The target is a putative pre-16S rRNA nuclease from a Gammaproteobacteria bacterium: MSAPAPRTVLAFDYGLRRIGVAVGNTLTGTAEPLLTLAAQDGEPDWPALSRCISQWQPAVVVVGVPYNEGGKSDRLALAAQGFAARLGERYSFEVHLVDERLSSRAAESDLRERRQSGAKTRRVRRGEVDREAARLLLLQWLRAAPAGRPG

The starting design is a 90-residue minibinder: MKVFEVIEIKPGLVIYEYGGRIIIQKTSNFLDKLEKELENPDDLEAKREVWYALNKLMRYYQLFVGEDSEDYKRIVELLKEAAEKIKEAQ

Here is the predicted structure of the unmutated complex.
């Protein structure tokens, strides 16, 4: 009779200087890139972030955590976890962590390296890399086993 | 090229920007417009904009209207169609 209600999901690819954002929907199992937010040494542009959350009203938020080799948290991974905790304190939605080692981390790093070292025309696309990375980690979350996950 | 942006959703109405103008339209007519835009074979970004708009509408209806409305049911079906059209265009 009733399938679980669809949920709008925002995903954040957290970084110390930039945060990529994607939006997804559990009804369709798909995600699309959305925007890139500024950060200063890990501190997000909270007004812009708050506006984004207000516009989309996500039921679930996903934050990628870039664990190092060996699965331990370094400075960036701890900052990402802290960002997720601050979201959970400020808002009523569920916040889920995604381990970036499980899917597209190598591909994302390779894309970033090629853009930084490539022809001059590739620099203009840096924000697109961040948003695409957010889309990919959201797709990872959407594909996870369905038992007890967003629905 | 960005075609439209939803600014605000009210009961039975959508306020959106198109071509530098702010337009107020009955929700059912806005959904007609979105459906026609999905039939355009050539523009992936326009399909994404439709999918974004439908996502916002879906969430608004869940929060403030209810899932039993005919508009909500139509929003859900169009959202599925938009996702398929985006997949086909890639």

The site spans the target's strand residues Thr8, Val23 to Asn25 and Glu32, helix residue Trp56, and loops around Pro6, Leu27 and Gln57. The binder's helix 2 lies across it, while helix 3 reaches the target's Leu27, Thr28 and Glu32. All structures and changes in binding described here are predictions, not measurements. Mutations are always in the binder, and each trial builds on the running best, initially the starting design.

## Trial 1

What happens when helix 2 receives Arg48Met, Arg59Glu and Leu63Ile?

Result: Predicted binding is greatly reduced, and the binder cannot be placed reliably. In the starting design, Arg48 forms a salt bridge with the target's Glu32, Arg59 hydrogen-bonds to the backbone of the target's Gln57, and Leu63 rests against that glutamine. Methionine has no charge, and glutamate cannot donate arginine's hydrogen bond, but either explanation is only an inference.

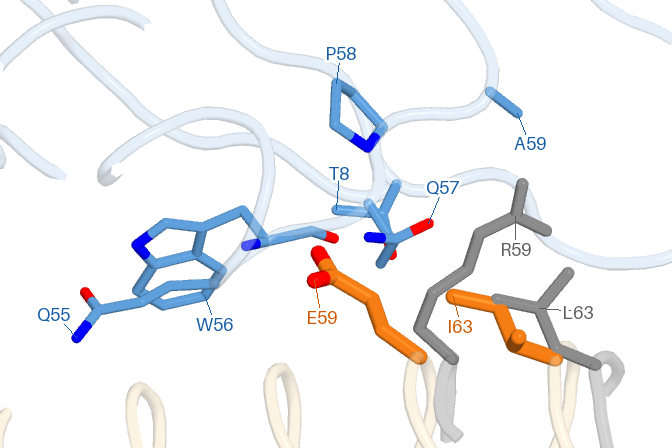
Arg59Glu and Leu63Ile, overlaid on the earlier pose near the target's Trp56, Gln57 and Ala59, with old side chains gray, new ones orange and target residues blue. Dashes in these pictures mark polar contacts in a single prediction; some don't hold up in repeat predictions, and the text doesn't count them.

## Trial 2

How does the design respond to Met58Val in helix 2, with Leu79Glu and Ile86Glu in helix 3?

Result: Predicted binding is reduced, and the binder sits differently. Met58, Leu79 and Ile86 lie against the target's Pro6 and Asn25, Leu27, and Glu32, respectively. None of their replacements keeps a lasting contact. Valine may be too short, and glutamate is a poor chemical partner for either leucine or another glutamate.

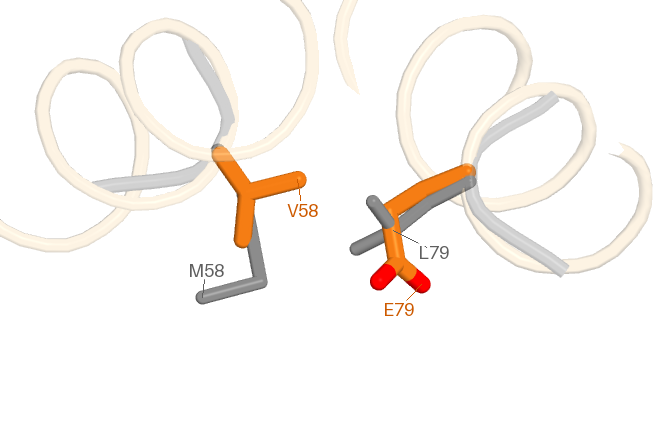
Met58Val and Leu79Glu, with the old binder overlaid on the new pose and no target residue near enough to draw.

## Trial 3

What do Met58Ser in helix 2 and Lys80Arg in helix 3 do?

Result: There is a large reduction in predicted binding, with no dependable model of the complex. Small, polar serine probably cannot fill methionine's place against the target's Pro6 and Asn25. Arginine keeps the charge of Lys80 but changes its shape beside the target's Leu27, so it may also contribute.

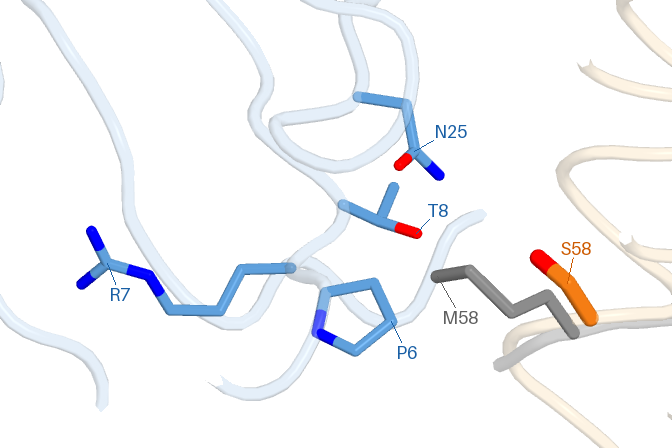
Met58Ser beside the target's Pro6, Thr8 and Asn25.

## Trial 4

What follows from Arg48Lys and Gln62Glu, both in helix 2?

Result: Predicted binding is sharply reduced, and the binder's position becomes uncertain. Lysine could in principle still pair with the target's Glu32. Gln62, however, hydrogen-bonds to the backbone of the target's Pro6, and glutamate lacks the amide group needed to donate that bond. This is a plausible cause, though the mutations are not separated.

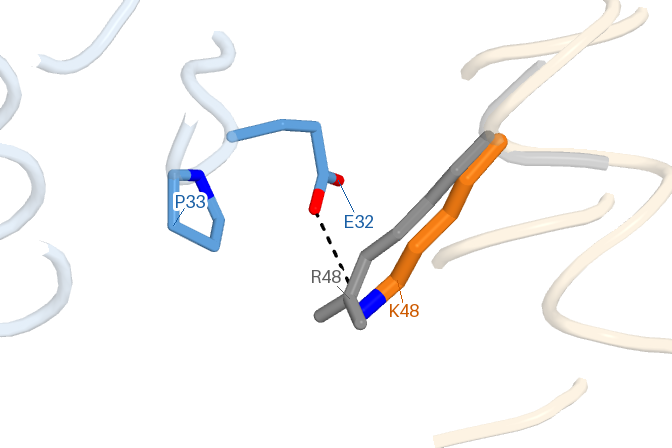
Arg48Lys beside the target's Glu32 and Pro33.

## Trial 5

What is the effect of Ile24Arg in strand 3, Tyr52Ile in helix 2 and Ile86Val in helix 3?

Result: Predicted binding is greatly improved, and this becomes the running best. Tyr52 touches the target's Val23, Glu32 and Trp56 and hydrogen-bonds to the Pro33 backbone, whereas Ile52 keeps only Glu32 and Trp56. Val86 merely grazes Glu32, position 24 has no regular target contact in either form, and the binder's Leu79 loosens from the target's Leu27.

These losses do not explain the gain. Compact isoleucine may sit more comfortably beside the target's tryptophan, but the credit belongs to the mutations together.

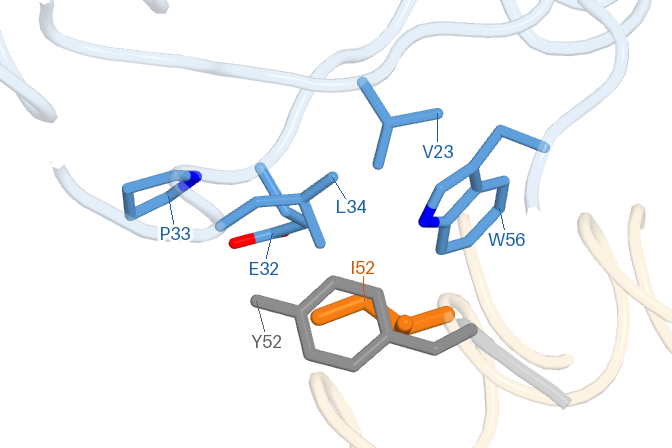
Tyr52Ile among the target's Val23, Glu32, Pro33, Leu34 and Trp56.

## Trial 6

How does the new running best fare with Arg59Tyr, Glu67Asn and Leu79His?

Result: Predicted binding is much reduced, leaving no trustworthy pose. Arg59 lies along the target's Thr8, Gln57 and Ala59 while bonding to the Gln57 backbone, an arrangement that a rigid tyrosine ring may be unable to copy. The binder's Glu67, in a loop, and Leu79 only brush the target, which makes position 59 the likelier cause.

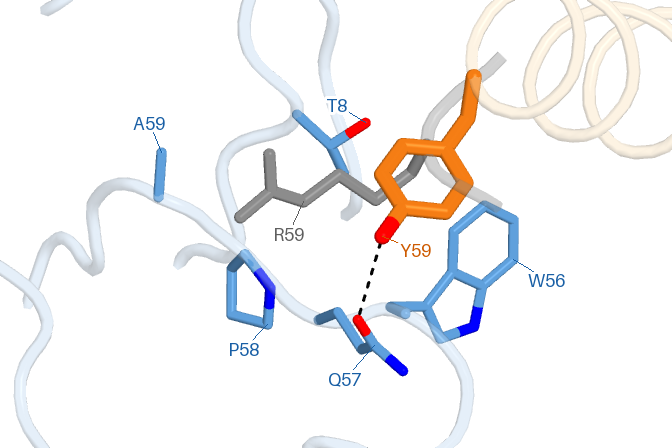
Arg59Tyr near the target's Thr8, Gln57 and Ala59.

## Trial 7

Where do Arg48Glu and Glu67Asp take the design?

Result: Predicted binding is essentially unchanged, so the running best stays. Glu48 still lies against the target's Glu32, but like charges now replace the salt bridge. The shorter Asp67 loses a faint contact with the target's Ala5. Evidently the salt bridge is dispensable in this design, which cautions against blaming its loss for the first trial's outcome.

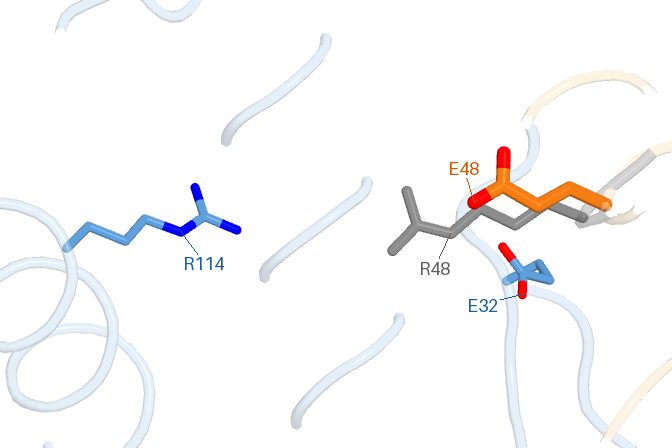
Arg48Glu near the target's Glu32 and Arg114.

## Trial 8

What comes of shortening side chains in helix 2 with Gln62Asn and Leu63Val?

Result: The pair reduces predicted binding. Asn62 keeps an amide but hardly reaches the target's Pro6, and the backbone hydrogen bond is gone. Val63 loses leucine's contact with the target's Gln57. The binder gains contacts elsewhere, Trp51 with Ala31 and both Met58 and Leu79 with Leu27, but these do not compensate. Reach appears to matter at this end of the helix.

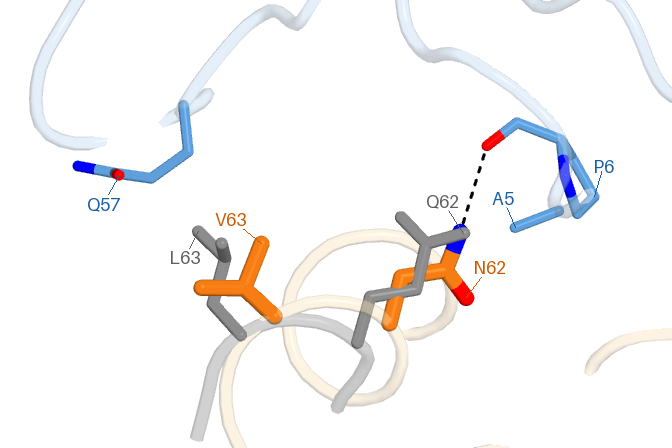
Gln62Asn and Leu63Val near the target's Ala5, Pro6 and Gln57.

## Trial 9

What happens with Gln62Arg and, at the binder's C-terminus, Gln90Lys?

Result: Predicted binding is strongly reduced, and no clear pose emerges. Gln90 has no persistent target contact, so suspicion falls on position 62. Arginine can donate hydrogen bonds, but it is longer than glutamine and charged, and may fit poorly against the target's Pro6 backbone.

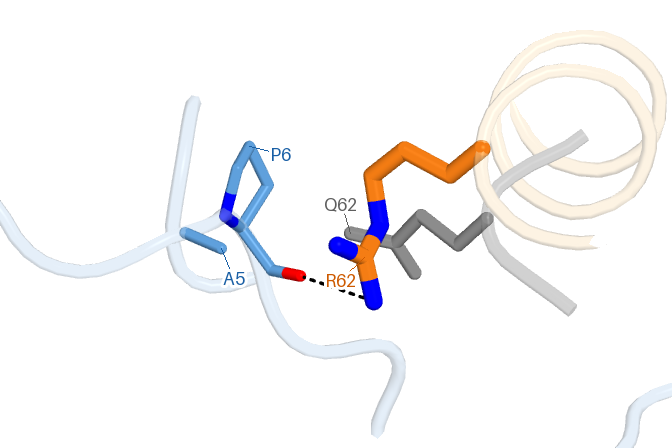
Gln62Arg beside the target's Ala5 and Pro6.

## Trial 10

What do Pro41Ser, in a loop, and Trp51Glu, in helix 2, bring?

Result: Predicted binding is improved, and the variant takes over as the running best. Trp51 covers the target's Val23 to Asn25, Thr30 and Glu32, hydrogen-bonding to Thr28 and Thr30. Glu51 keeps a bond to Thr30 and contact with Glu32, despite their like charges. The binder's Ile52 now reaches the target's Val23, and its Arg48 comes near the target's Arg135.

Removing the bulky ring may let the helix settle more closely. Position 41 stays off the interface, but serine could alter the loop, so neither mutation earns sole credit.

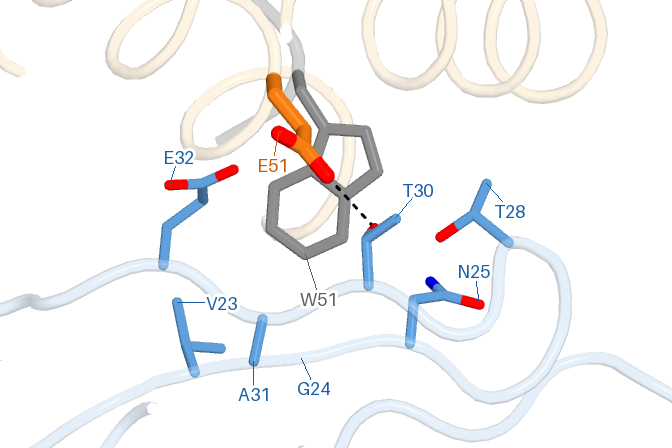
Trp51Glu near the target's Val23, Asn25, Thr28, Thr30 and Glu32.

## Trial 11

How does the design take Glu67Met, with Asp71Glu in helix 3?

Result: Predicted binding stays about the same, and neither mutation is kept. Nonpolar Met67 makes firmer contact with the target's Ala5, while position 71 remains off the interface. The binder's Val76 and Leu79 settle against the target's Leu27, but its Asn55 loses a hydrogen bond to the target's Asn25. These gains and losses may cancel.

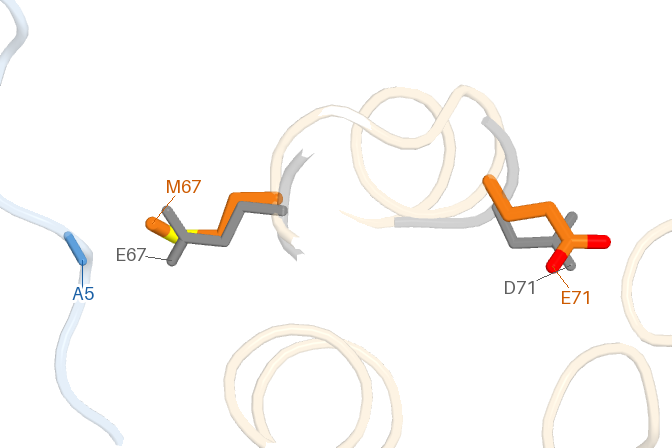
Glu67Met and Asp71Glu, shown with the target's Ala5.

## Trial 12

What is the outcome of Arg59Glu, Leu63Phe and Lys80Ile?

Result: A large reduction in predicted binding follows, with no reliable placement. As in the first trial, glutamate cannot supply Arg59's bond to the target's Gln57 backbone. Phenylalanine may crowd that same glutamine, and branched isoleucine may not reproduce Lys80's contact with the target's Leu27. Any of these could contribute.

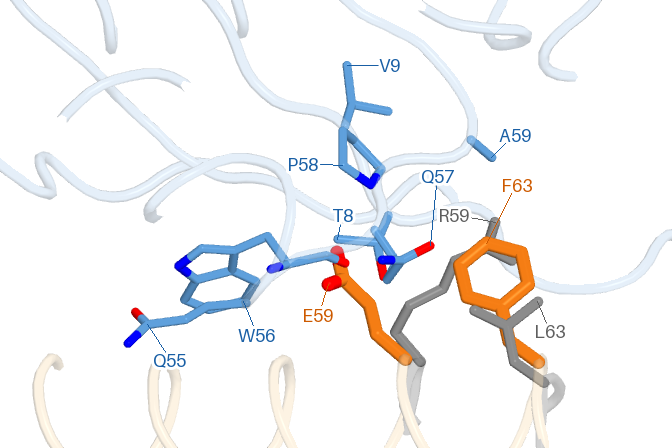
Arg59Glu and Leu63Phe, overlaid on the earlier pose near the target's Thr8, Trp56, Gln57 and Ala59.

## Trial 13

What do Arg48Thr and Glu67His do together?

Result: Predicted binding is reduced. Thr48 still touches the target's Glu32, giving up the salt bridge but also escaping the like charges of the target's Arg114 and Arg135. His67 skims Ala5, as glutamate does. The binder's Val76, Leu79 and Asn55 show the same contact changes as in Trial 11.

Since glutamate is tolerated at position 48 in Trial 7, charge alone is an unlikely explanation. Threonine's short, branched side chain may suit the helix less well.

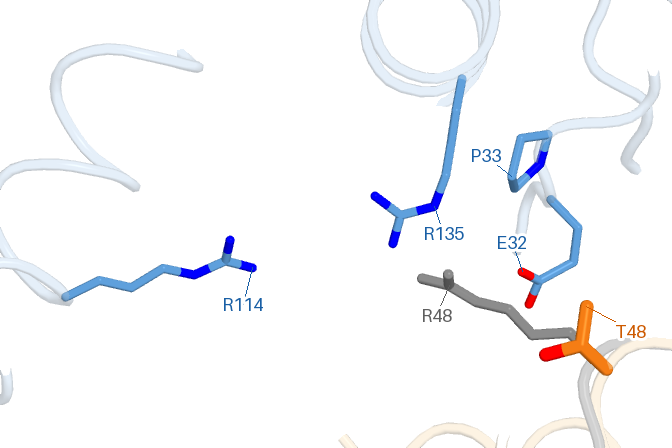
Arg48Thr near the target's Glu32, Arg114 and Arg135.

## Trial 14

How do the larger side chains of Leu63Arg, Leu79Phe and Val86Tyr fare?

Result: Predicted binding is heavily reduced, and the pose is unresolved. Arginine puts a charge where Leu63 meets the target's Gln57. Leu79 lightly touches the target's Asn25, Leu27 and Thr28, as Val86 does Glu32. Such light contacts need not mean spare room, and aromatic rings may crowd the interface or disturb the binder's own packing.

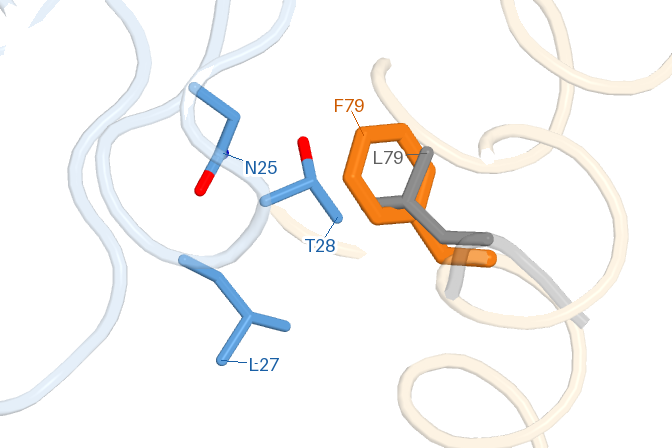
Leu79Phe beside the target's Asn25, Leu27 and Thr28.

## Trial 15

What follows from Leu44Ile and Ile52Arg in helix 2, with Val86Leu?

Result: Predicted binding is greatly reduced. Arg52 forms a salt bridge with the target's Glu32 and still touches Trp56, but gives up isoleucine's contacts with Val23 and Leu34. The binder also loses Arg48's salt bridge, Glu51's contact with Glu32 and Lys56's contact with Gln55, although Leu79 gains the target's Leu27 and Thr28. Neither Ile44 nor Leu86 holds a target contact.

The likely lesson is that a salt bridge cannot replace nonpolar packing at position 52.

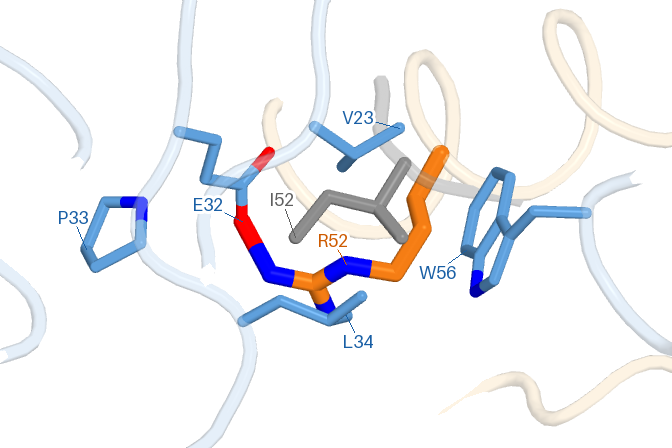
Ile52Arg among the target's Val23, Glu32, Leu34 and Trp56.

## Trial 16

What happens when the middle of helix 2 receives Asn55Tyr, Lys56Ala and Arg59Met?

Result: Predicted binding is far weaker, with no credible pose. Asn55 hydrogen-bonds to the target's Thr8, Asn25 and Gly24 backbone, a network that bulky tyrosine is unlikely to reproduce. Alanine lacks Lys56's reach to the target's Gln55 and Trp56, and methionine cannot donate Arg59's hydrogen bond. Their separate effects are unknown.

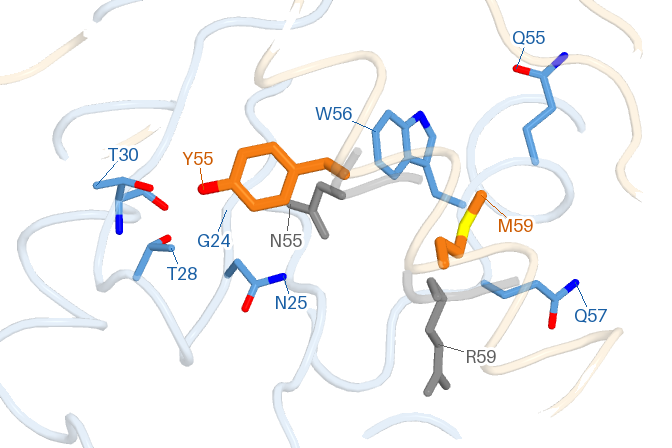
Asn55Tyr and Arg59Met, overlaid on the earlier pose near the target's Gly24, Asn25, Trp56 and Gln57.

## Trial 17

What is the effect of Arg48Val in helix 2 and Ala83Ile in helix 3?

Result: Again predicted binding is greatly reduced, and the binder's placement is uncertain. Ala83 sits against the target's Thr28, where isoleucine may be too large. Valine puts a short, branched side chain beside the target's Glu32, as threonine does in Trial 13. Either could be responsible.

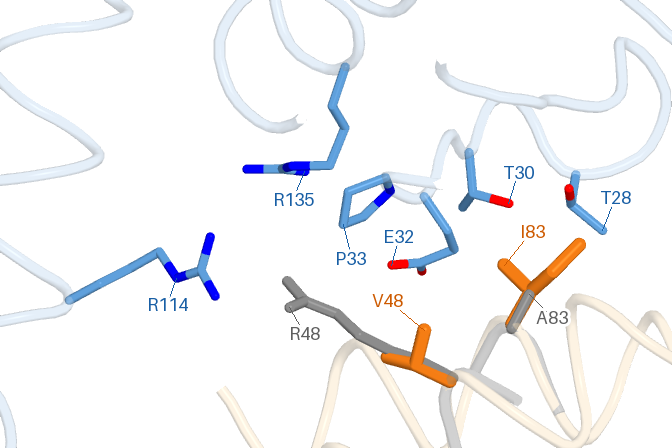
Arg48Val and Ala83Ile, overlaid on the earlier pose near the target's Thr28, Glu32, Arg114 and Arg135.

## What this target favors

The best design overall comes from Trial 10 and carries Ile24Arg, Pro41Ser, Trp51Glu, Tyr52Ile and Ile86Val: MKVFEVIEIKPGLVIYEYGGRIIRQKTSNFLDKLEKELENSDDLEAKREVEIALNKLMRYYQLFVGEDSEDYKRIVELLKEAAEKVKEAQ

Its predicted binding is greatly improved over the start, and its interface is modelled with confidence.

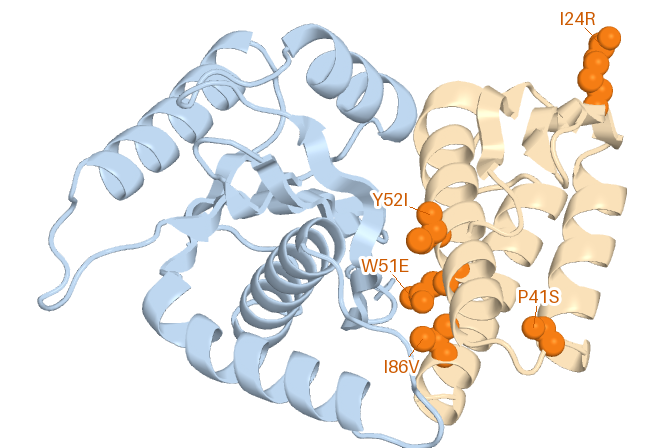
The final complex, with the target pale blue, the binder pale orange and side chains that differ from the start as orange spheres.

Because the mutations come in groups, preferences at single positions remain inferences. The predictions favor an interface carried by helix 2, with a compact, nonpolar Ile52 against the target's Val23, Leu34 and Trp56, and Glu51 bonding to its Thr30. They also favor keeping the binder's hydrogen-bonding side chains: Asn55 for Thr8, Gly24 and Asn25, Arg59 for the Gln57 backbone, and Gln62 for the Pro6 backbone. The binder's Lys56, Met58 and Leu63 supply the surrounding packing, while Lys80 and a small Ala83 meet the target's Leu27 and Thr28.

The binder's position 48 tolerates either arginine or glutamate, and position 67 accepts aspartate or methionine with little predicted change. The predictions argue against short, branched residues at 48, arginine at 52, shortening 58, 62 or 63, added bulk at 79, 83 or 86, and replacing the hydrogen-bond donors at 55, 59 and 62.